The target was a DUF6883 domain-containing protein from Nitrospira, possibly a single domain of a larger chain. Its site comprised a face of strands with neighbouring loops and helices, and the binder was a 114-residue nanobody.

Target sequence: MKLSAETVISEDKLVRYLLVPQLRGDKSSFLRRSGYELSNAAHLLRDMRDQILPLDAIPLERNQFGQYYEIRGALKGPNGTILSVRTIWMTEHLSGTTKFITLIPDNGR

Starting nanobody: QVQLVESGGGLVQVGGSLRLSCVVSGSLFFIYTVGWYRQAPGKRREMVADIESDGSTEYAGSVKGRFTISRDNAKKTSYLQMNNVKPEDTGVYYCRLDLENSYWGQGTQVTVSS

The predicted pose of the binder on its target:
């Protein structure tokens, strides 16, 4: 299935989490391989919306807060490097809003 | 609902070893941070160890070097290996999952006897 084009991808989550170097659970080194960094967070947002969001979403588990989905795909960054990613999304039960949760490398699993 | 079941608790002698397990239902296990917490009678629940989805770990100072946290994503299970246990390690041990929200198990009792 496809997620809504109105799905929320929070810029704050990109600039406060994905692109921030961290001692544990760091996503920024992986994303930097394709040219994403804090200074071009808006580019990452556009690329996720244009390249990942339109792909088929596989429903995962449902809990009291919402329905989770996974989208696996290729993300081509500003420097032309292609990353294999697993992205997690949730549609909230109360609001019906779908939002981006997290991204991890797709190492073939 | 996500379900967590801890097991492996029991009586252990000072200096001994015990392995706790936390089995998790649901397909999202691979993205959760898994934590182990403990609560002694009359005390607040405290963090013991946690492990991120990428396998990186953090430990409370009181258990560092004695306890090891691990995870097996295929089995949707986290383990807490407790070595060289001390009387201060006595308490109810809880498994915790973190993503947007936190989920707790029912706990398993560990009692360290001399």
């Amino acid at each position: 299935m496809k997620l809504s084009a109105e799905t929320v991808i929070s810029e704050d989550k990109l600039v406060r989490y994905l692109l921030v170097p961290q001692l544990r659970g760091d996503k920024s080194s992986f994303l930097r391989r394709s040219g994403y960094e804090l200074s071009n967070a808006a580019h990452l947002l556009r690329d996720m919306r244009d390249q990942i969001l339109p792909l088929d979403a596989i429903p995962l588990e449902r809990n009291q807060f919402g329905q989770y989905y996974e989208i696996r795909g290729a993300l081509k960054g500003p420097n032309g490097t292609i990353l294999s990613v697993r992205t997690i999304w949730m549609t909230e039960h109360l609001s019906g809003t779908t939002k981006f949760i997290t991204l991890i490398p797709d190492n073939g699993r | 609902q996500v379900q967590l079941v801890e097991s492996g608790g029991g009586l252990v002698q000072v200096g001994g070893s015990l392995r706790l397990s936390c089995v998790v239902s649901g397909s999202l296990f691979f993205i959760y941070t898994v934590g182990w917490y403990r609560q002694a009678p009359g005390k607040r629940r405290e963090m013991v160890a946690d492990i991120e989805s990428d396998g990186s770990t953090e430990y409370a100072g009181s258990v560092k070097g004695r306890f090891t946290i691990s995870r097996d994503n295929a089995k949707k299970t986290s383990y807490l290996q407790m070595n060289n246990v001390k009387p201060e390690d006595t308490g109810v041990y809880y498994c915790r999952l973190d993503l947007e929200n936190s989920y707790w198990g029912q706990g398993t009792q560990v009692t360290v006897s001399s």

All structures and outcomes here were computed predictions, not laboratory measurements. Numbering ran sequentially along each chain rather than by an antibody scheme.

In the starting model, CDR1 residues L28, F30 and I31 lay across a target patch including L60, Y68, I88 and I104. In CDR2, D50, E52 and E58 formed salt bridges with target R24, while CDR3 residue E100 paired with target K13 and K99. Each mutant was built from, and compared with, the best design so far, called the reference.

## Mutant 1

L to H at position 28 left predicted binding about the same. In CDR1, leucine had rested against target L60, E61, Y68 and I88. Histidine kept only the L60 packing but added a hydrogen bond to E61, which may have offset both that loss and binder S27's lost bonds to E61. The starting design remained the reference.

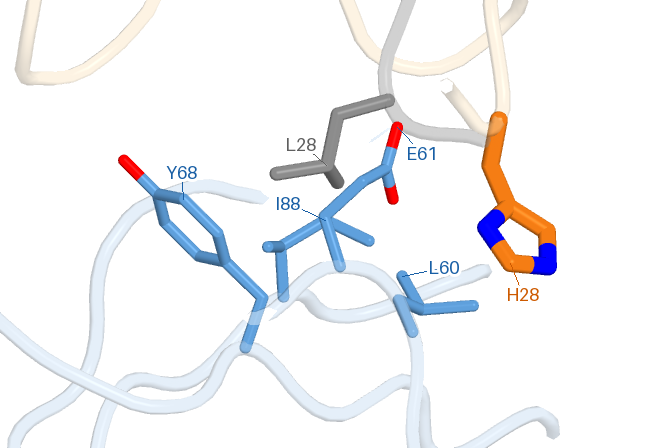
L to H at position 28, with the old side chain in gray, the new in orange, and target L60, E61, Y68 and I88 in blue. Here and below, any dashes link polar atoms that lie close in one sampled model; some don't hold up in repeat predictions, and the text doesn't count them.

## Mutant 2

Y to R at position 103, in CDR3, made no appreciable difference to predicted binding. Tyrosine had hydrogen-bonded to target N63, which arginine only grazed, suggesting that the bond contributed little. Tyrosine was retained.

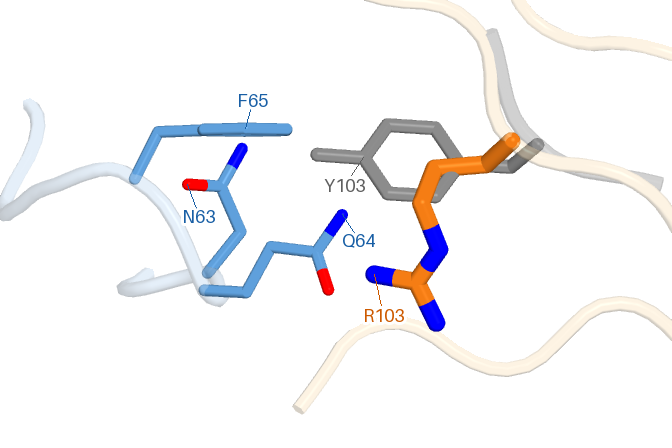
Y to R at position 103, near target N63, Q64 and F65.

## Mutant 3

With D to G at position 54, the nanobody was predicted to bind worse. This CDR2 aspartate had hydrogen-bonded to the backbone of target G25. Glycine removed the side chain and may have loosened the loop, but the mutant could not be placed reliably enough to tell. It was dropped.

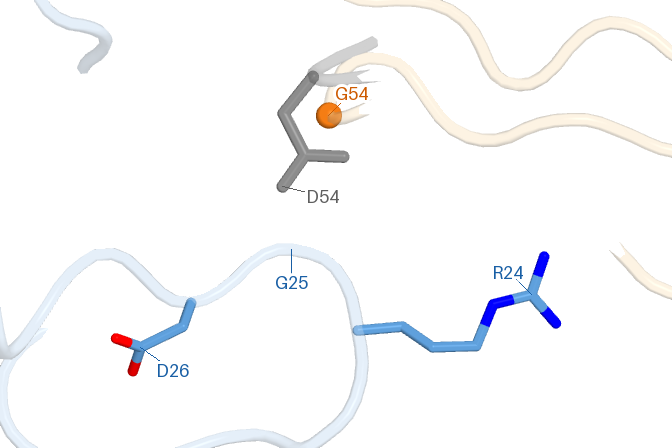
D to G at position 54, beside target R24, G25 and D26.

## Mutant 4

S to N at position 56 gave worse predicted binding and was not kept. The CDR2 serine had sat against target R24, hydrogen-bonding to it through the binder backbone. The larger asparagine may have fitted poorly, although no dependable model of the complex emerged.

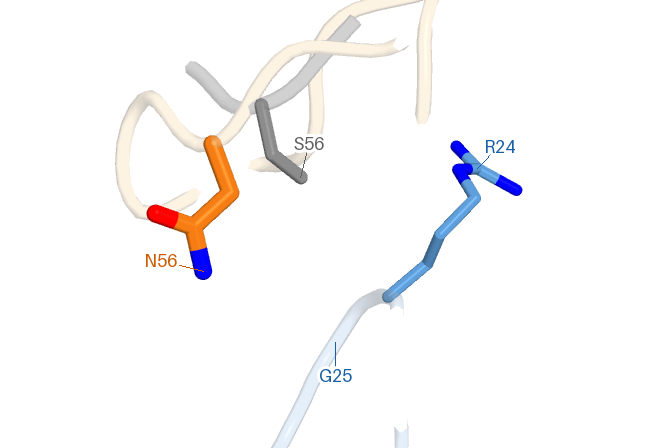
S to N at position 56, with target R24 and G25.

## Mutant 5

The mutant carrying D to Y at position 54 was predicted to bind better, and it became the reference. Aspartate's hydrogen bond to target G25 gave way to tyrosine packing against target P105, a favourable pairing of aromatic and proline rings.

The nanobody also shifted. Binder S27 and L28 lost their hydrogen bonds to target E61, which now formed a salt bridge with framework K76, and binder F30 reached target L60. The gain could have come from the ring, the repositioning or both.

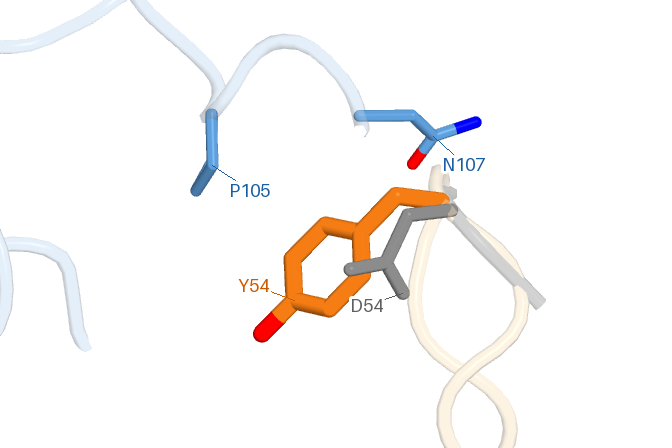
D to Y at position 54, near target P105 and N107, with the old binder laid onto the new pose.

## Mutant 6

E to D at position 100 made predicted binding far worse. In the reference, this CDR3 glutamate formed a salt bridge with target K13 and leaned on Y17. Aspartate kept the charge but was one carbon shorter, so reach probably mattered, though the mutant's placement was uncertain. Glutamate stayed.

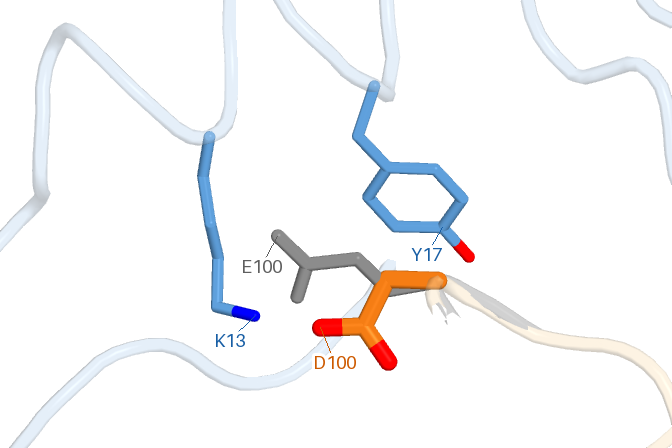
E to D at position 100, overlaid on the earlier pose beside target K13 and Y17.

## Mutant 7

L to K at position 28 was combined with R to W at position 96, and the result was predicted to bind far worse. L28 had packed against target E61 and Y68, whereas R96 in CDR3 had only brushed target R24. Charge near a nonpolar patch or bulk in CDR3 could have interfered, but no trustworthy pose was obtained and the effects could not be separated. Both substitutions were discarded.

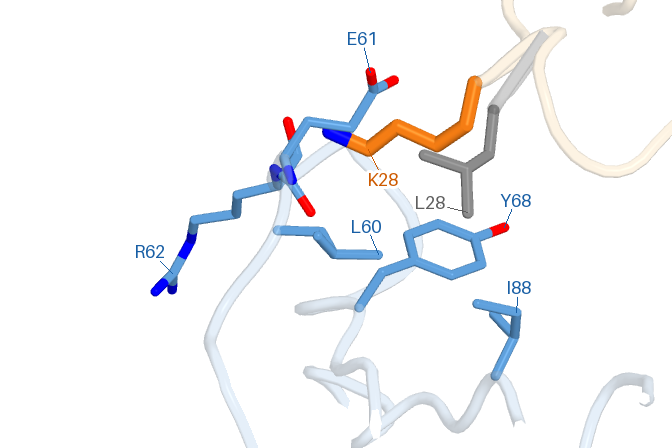
L to K at position 28, overlaid on the earlier pose near target L60, E61, Y68 and I88.

## Mutant 8

After L to G at position 28, predicted binding was far worse. Glycine made a backbone hydrogen bond to target E61 but could not replace leucine's packing against E61 and Y68. The binder moved, gaining other CDR1 hydrogen bonds to E61 while losing its K76 salt bridge and the contact of I31 with target T102. Lost packing and a more flexible loop were plausible causes, and the reference stood.

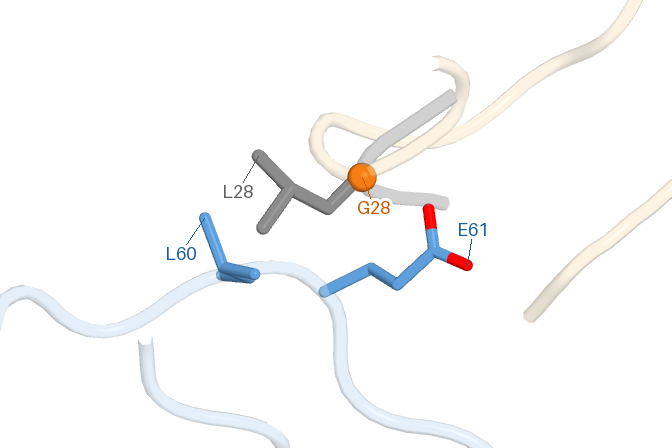
L to G at position 28, by target L60 and E61, with the old binder laid onto the new pose.

## Mutant 9

F to Y at position 30 and I to F at position 31 together produced a mutant predicted to bind far worse. F30 had covered target L60, R86, I88 and I104, but tyrosine retained only R86. Its neighbour, previously against target I88 and T102, now met E70, R86, I88 and I104, and the binder's K76 salt bridge disappeared. The new ring may have displaced residue 30, though neither substitution was tested alone. Neither was kept.

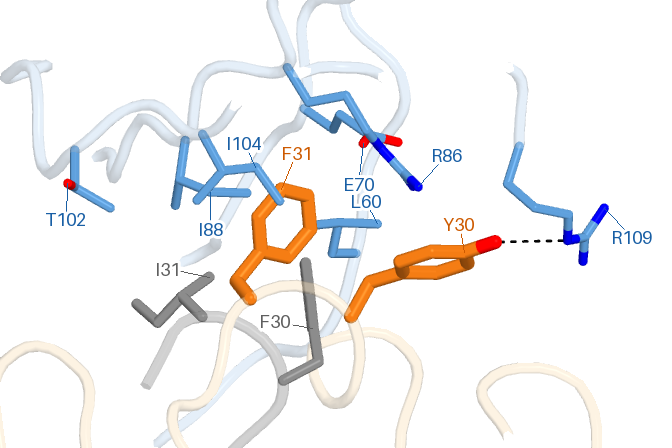
F to Y at position 30 and I to F at position 31, among target L60, E70, R86, I88, T102 and I104.

## Mutant 10

With L to P at position 28, the design was predicted to bind better. Proline preserved the packing against target E61 and Y68 and added L60. Elsewhere, binder G26 gained a backbone hydrogen bond to target N63, and binder E52 a salt bridge to R24. The compact ring probably supplied nonpolar contact while restraining CDR1. The new reference carried P28 and Y54.

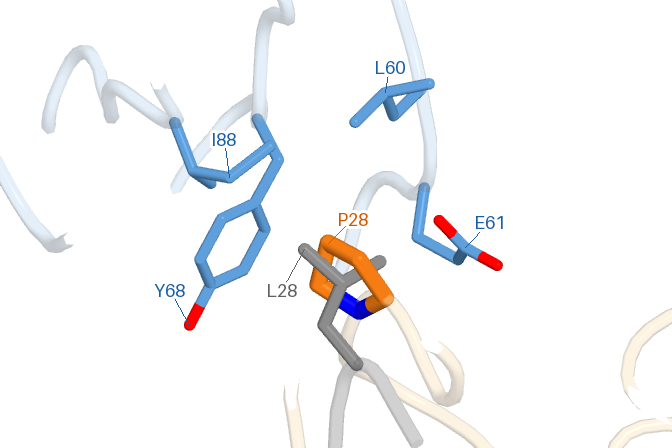
L to P at position 28, with target L60, E61, Y68 and I88.

## Mutant 11

E to D at position 52 led to worse predicted binding and was set aside. The shorter CDR2 acid still packed and paired with target R24 but lost the hydrogen bond to the G25 backbone. Binder Y54 also lost its packing against target I104 and its hydrogen bond to P105. Glutamate's length apparently helped to seat the loop.

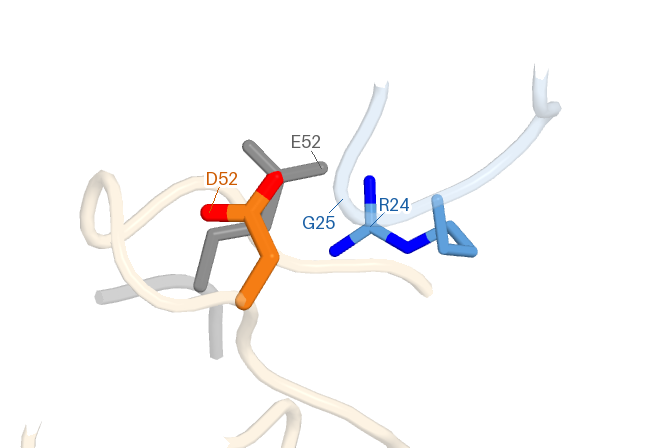
E to D at position 52, beside target R24 and G25.

## Mutant 12

The combination of P to R at position 28 and S to L at position 56 was predicted to bind far worse. It replaced both the proline lying on target L60, E61 and Y68 and the small residue whose backbone bonded to target R24. Either larger side chain could have disrupted the fit, but the complex was too uncertain to interpret. The reference was unchanged.

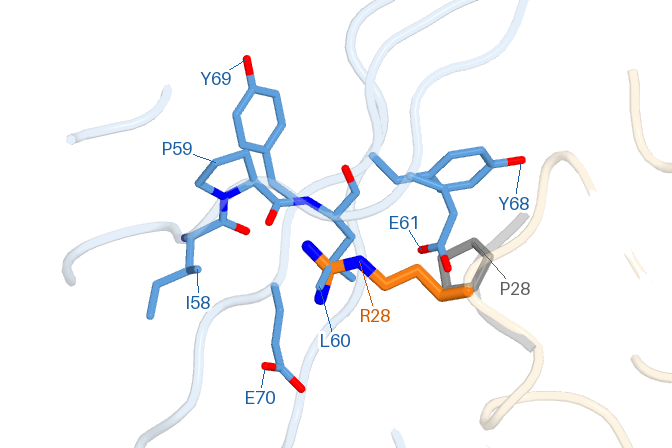
P to R at position 28, overlaid on the earlier pose near target L60, E61, Y68 and E70.

## Mutant 13

T to S at position 33, together with Y to D at position 54, left predicted binding essentially level. Tyrosine's contacts with target I104 and P105 vanished, and aspartate scarcely reached N107. Binder E52, S56 and E58 also lost interactions with target R24. In CDR1, however, serine hydrogen-bonded to the backbone of target G25, which threonine had only skimmed. That may have compensated, though the contacts did not fully explain the tie. The pair was not adopted.

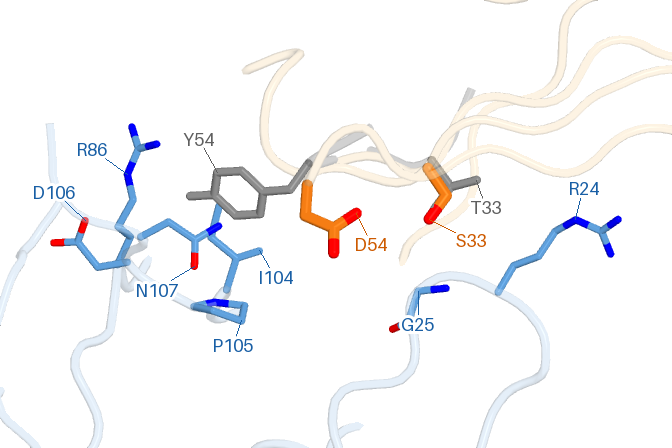
T to S at position 33 and Y to D at position 54, with target R24, G25, I104, P105 and N107.

## Mutant 14

For E to K at position 100, the prediction was worse binding. Lysine made no lasting target contact, giving up glutamate's salt bridge to K13 and its packing against Y17. A positive side chain was presumably unwelcome beside the target's lysine, and E100 was retained.

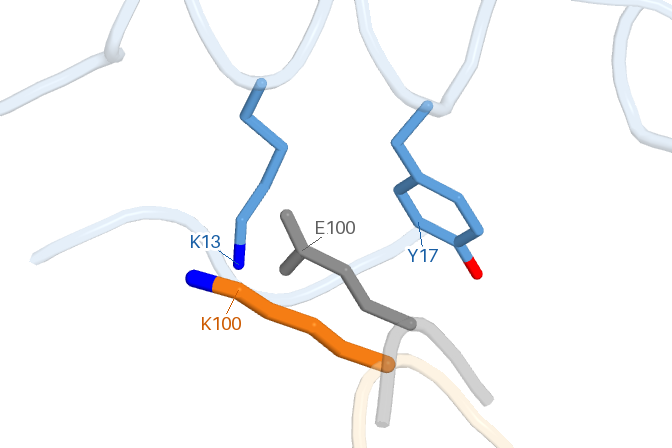
E to K at position 100, near target K13 and Y17.

## Mutant 15

A mutant with F to V at position 29 and E to Q at position 58 was predicted to bind worse. In CDR1, position 29 went from marginal contact with target E61 to nothing persistent. In CDR2, neutral glutamine lost glutamate's packing and salt bridge with target R24. Binder E52 and S56 also let go of that arginine, although binder Y37 gained a hydrogen bond to it. Disruption around R24 seemed the likelier cause, but the substitutions were not separated. Both were dropped.

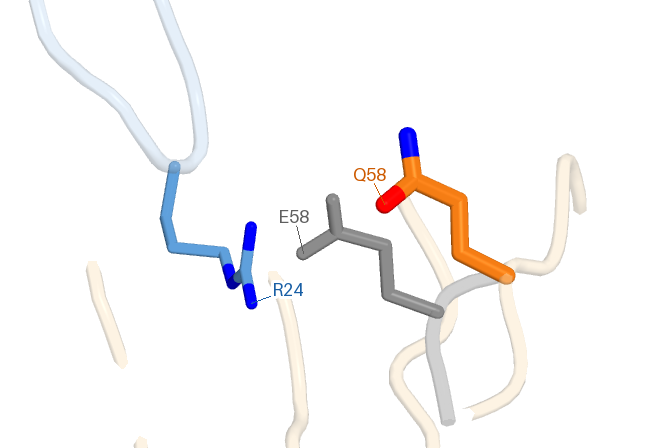
E to Q at position 58, beside target R24.

## Mutant 16

S to W at position 53, paired with Y to D at position 54, gave better predicted binding. Serine had made no stable target contact, whereas tryptophan lay against G25, K27, I104 and P105 and hydrogen-bonded to the G25 backbone. Aspartate only grazed target G25 and D26.

The indole appeared to take over tyrosine's role at I104 and P105 while spanning more surface, although it was never tested alone. This became the reference, carrying P28 and W53 with position 54 restored to D.

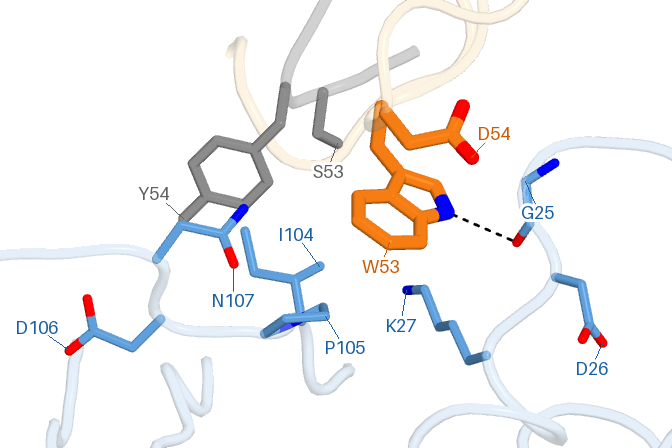
S to W at position 53 and Y to D at position 54, among target G25, D26, K27, I104 and P105.

## Mutant 17

L to G at position 99 was predicted to make binding far worse and was rejected. The CDR3 leucine had only light contact with target Y17, I101 and T102, and glycine with Y17 alone, so direct contacts hardly explained so large a drop. Leucine may have supported the binder's shape, since binder V2 also lost packing against target N63, and E52 and W53 lost interactions with target G25.

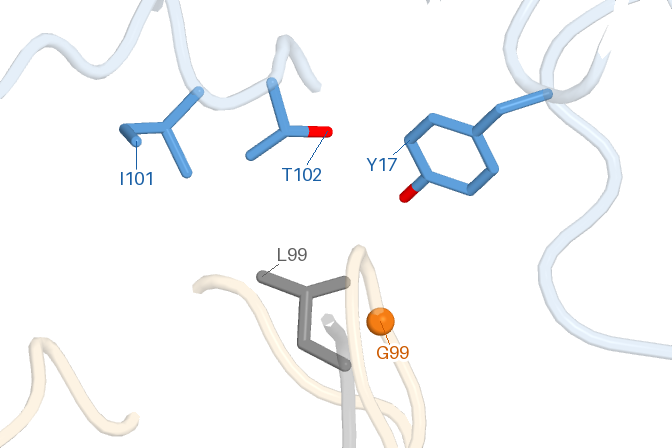
L to G at position 99, near target Y17, I101 and T102.

## Mutant 18

With D to H at position 50, the nanobody was predicted to bind about as well as the reference. Histidine made no sustained target contact, so this CDR2 salt bridge to R24 was lost, as was the backbone bond from binder S56. A new salt bridge between binder E100 and target K99 may have compensated, or the remaining acids may have sufficed for R24. D50 was kept.

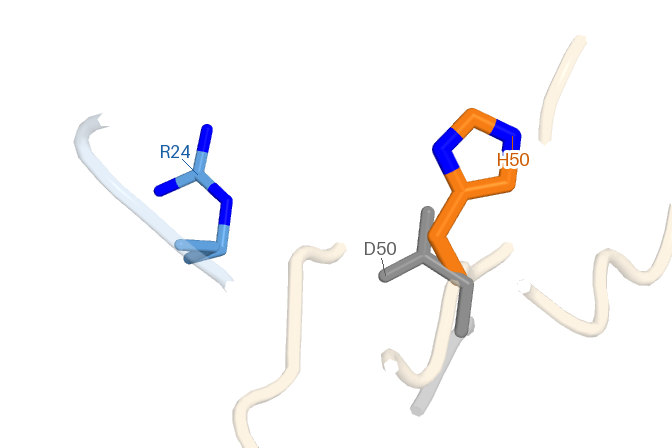
D to H at position 50, beside target R24.

## The final design

The best design was mutant 16, which was predicted to bind far better than the start and had a confidently modelled interface. It differed from the start by L to P at position 28 and S to W at position 53.

Final sequence: QVQLVESGGGLVQVGGSLRLSCVVSGSPFFIYTVGWYRQAPGKRREMVADIEWDGSTEYAGSVKGRFTISRDNAKKTSYLQMNNVKPEDTGVYYCRLDLENSYWGQGTQVTVSS

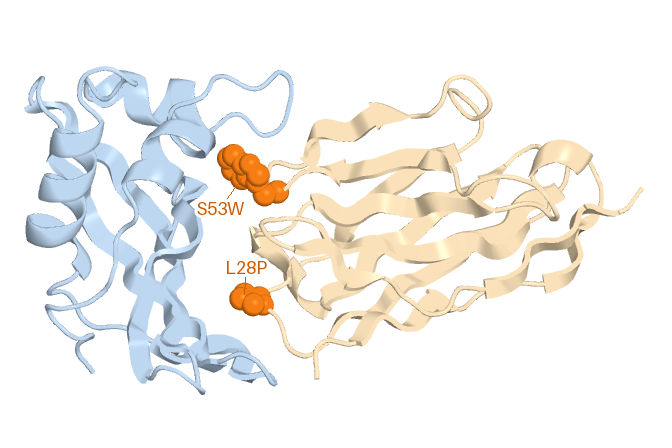
The whole final complex, with the target in pale blue, the binder in pale orange and side chains differing from the start as orange spheres.

## What the target wanted from a binder

On the target's strands, the predictions favoured nonpolar CDR1 side chains. Proline did best at position 28, against target L60 and Y68, while binder F30 and I31 covered the area around target I88, T102 and I104. An aromatic CDR2 residue reaching target I104 and P105 was also favoured, either Y54 or, in the best design, W53 alongside D54.

Around the target's positive charges, the predictions favoured long acidic side chains: E52 and probably E58 facing R24, and E100 facing K13. A small serine suited position 56, and L99 mattered despite its light contact. Framework K76 paired with target E61 but was never varied, while binder D50 and Y103 each tolerated the replacement tried.

The predictions argued against shortening the acids at positions 52 and 100, reversing the charge at 100, enlarging residue 56, or placing glycine at 28, 54 or 99. Positive residues at 28 and larger residues at 30 and 31 also fared badly, although that evidence came only from paired substitutions.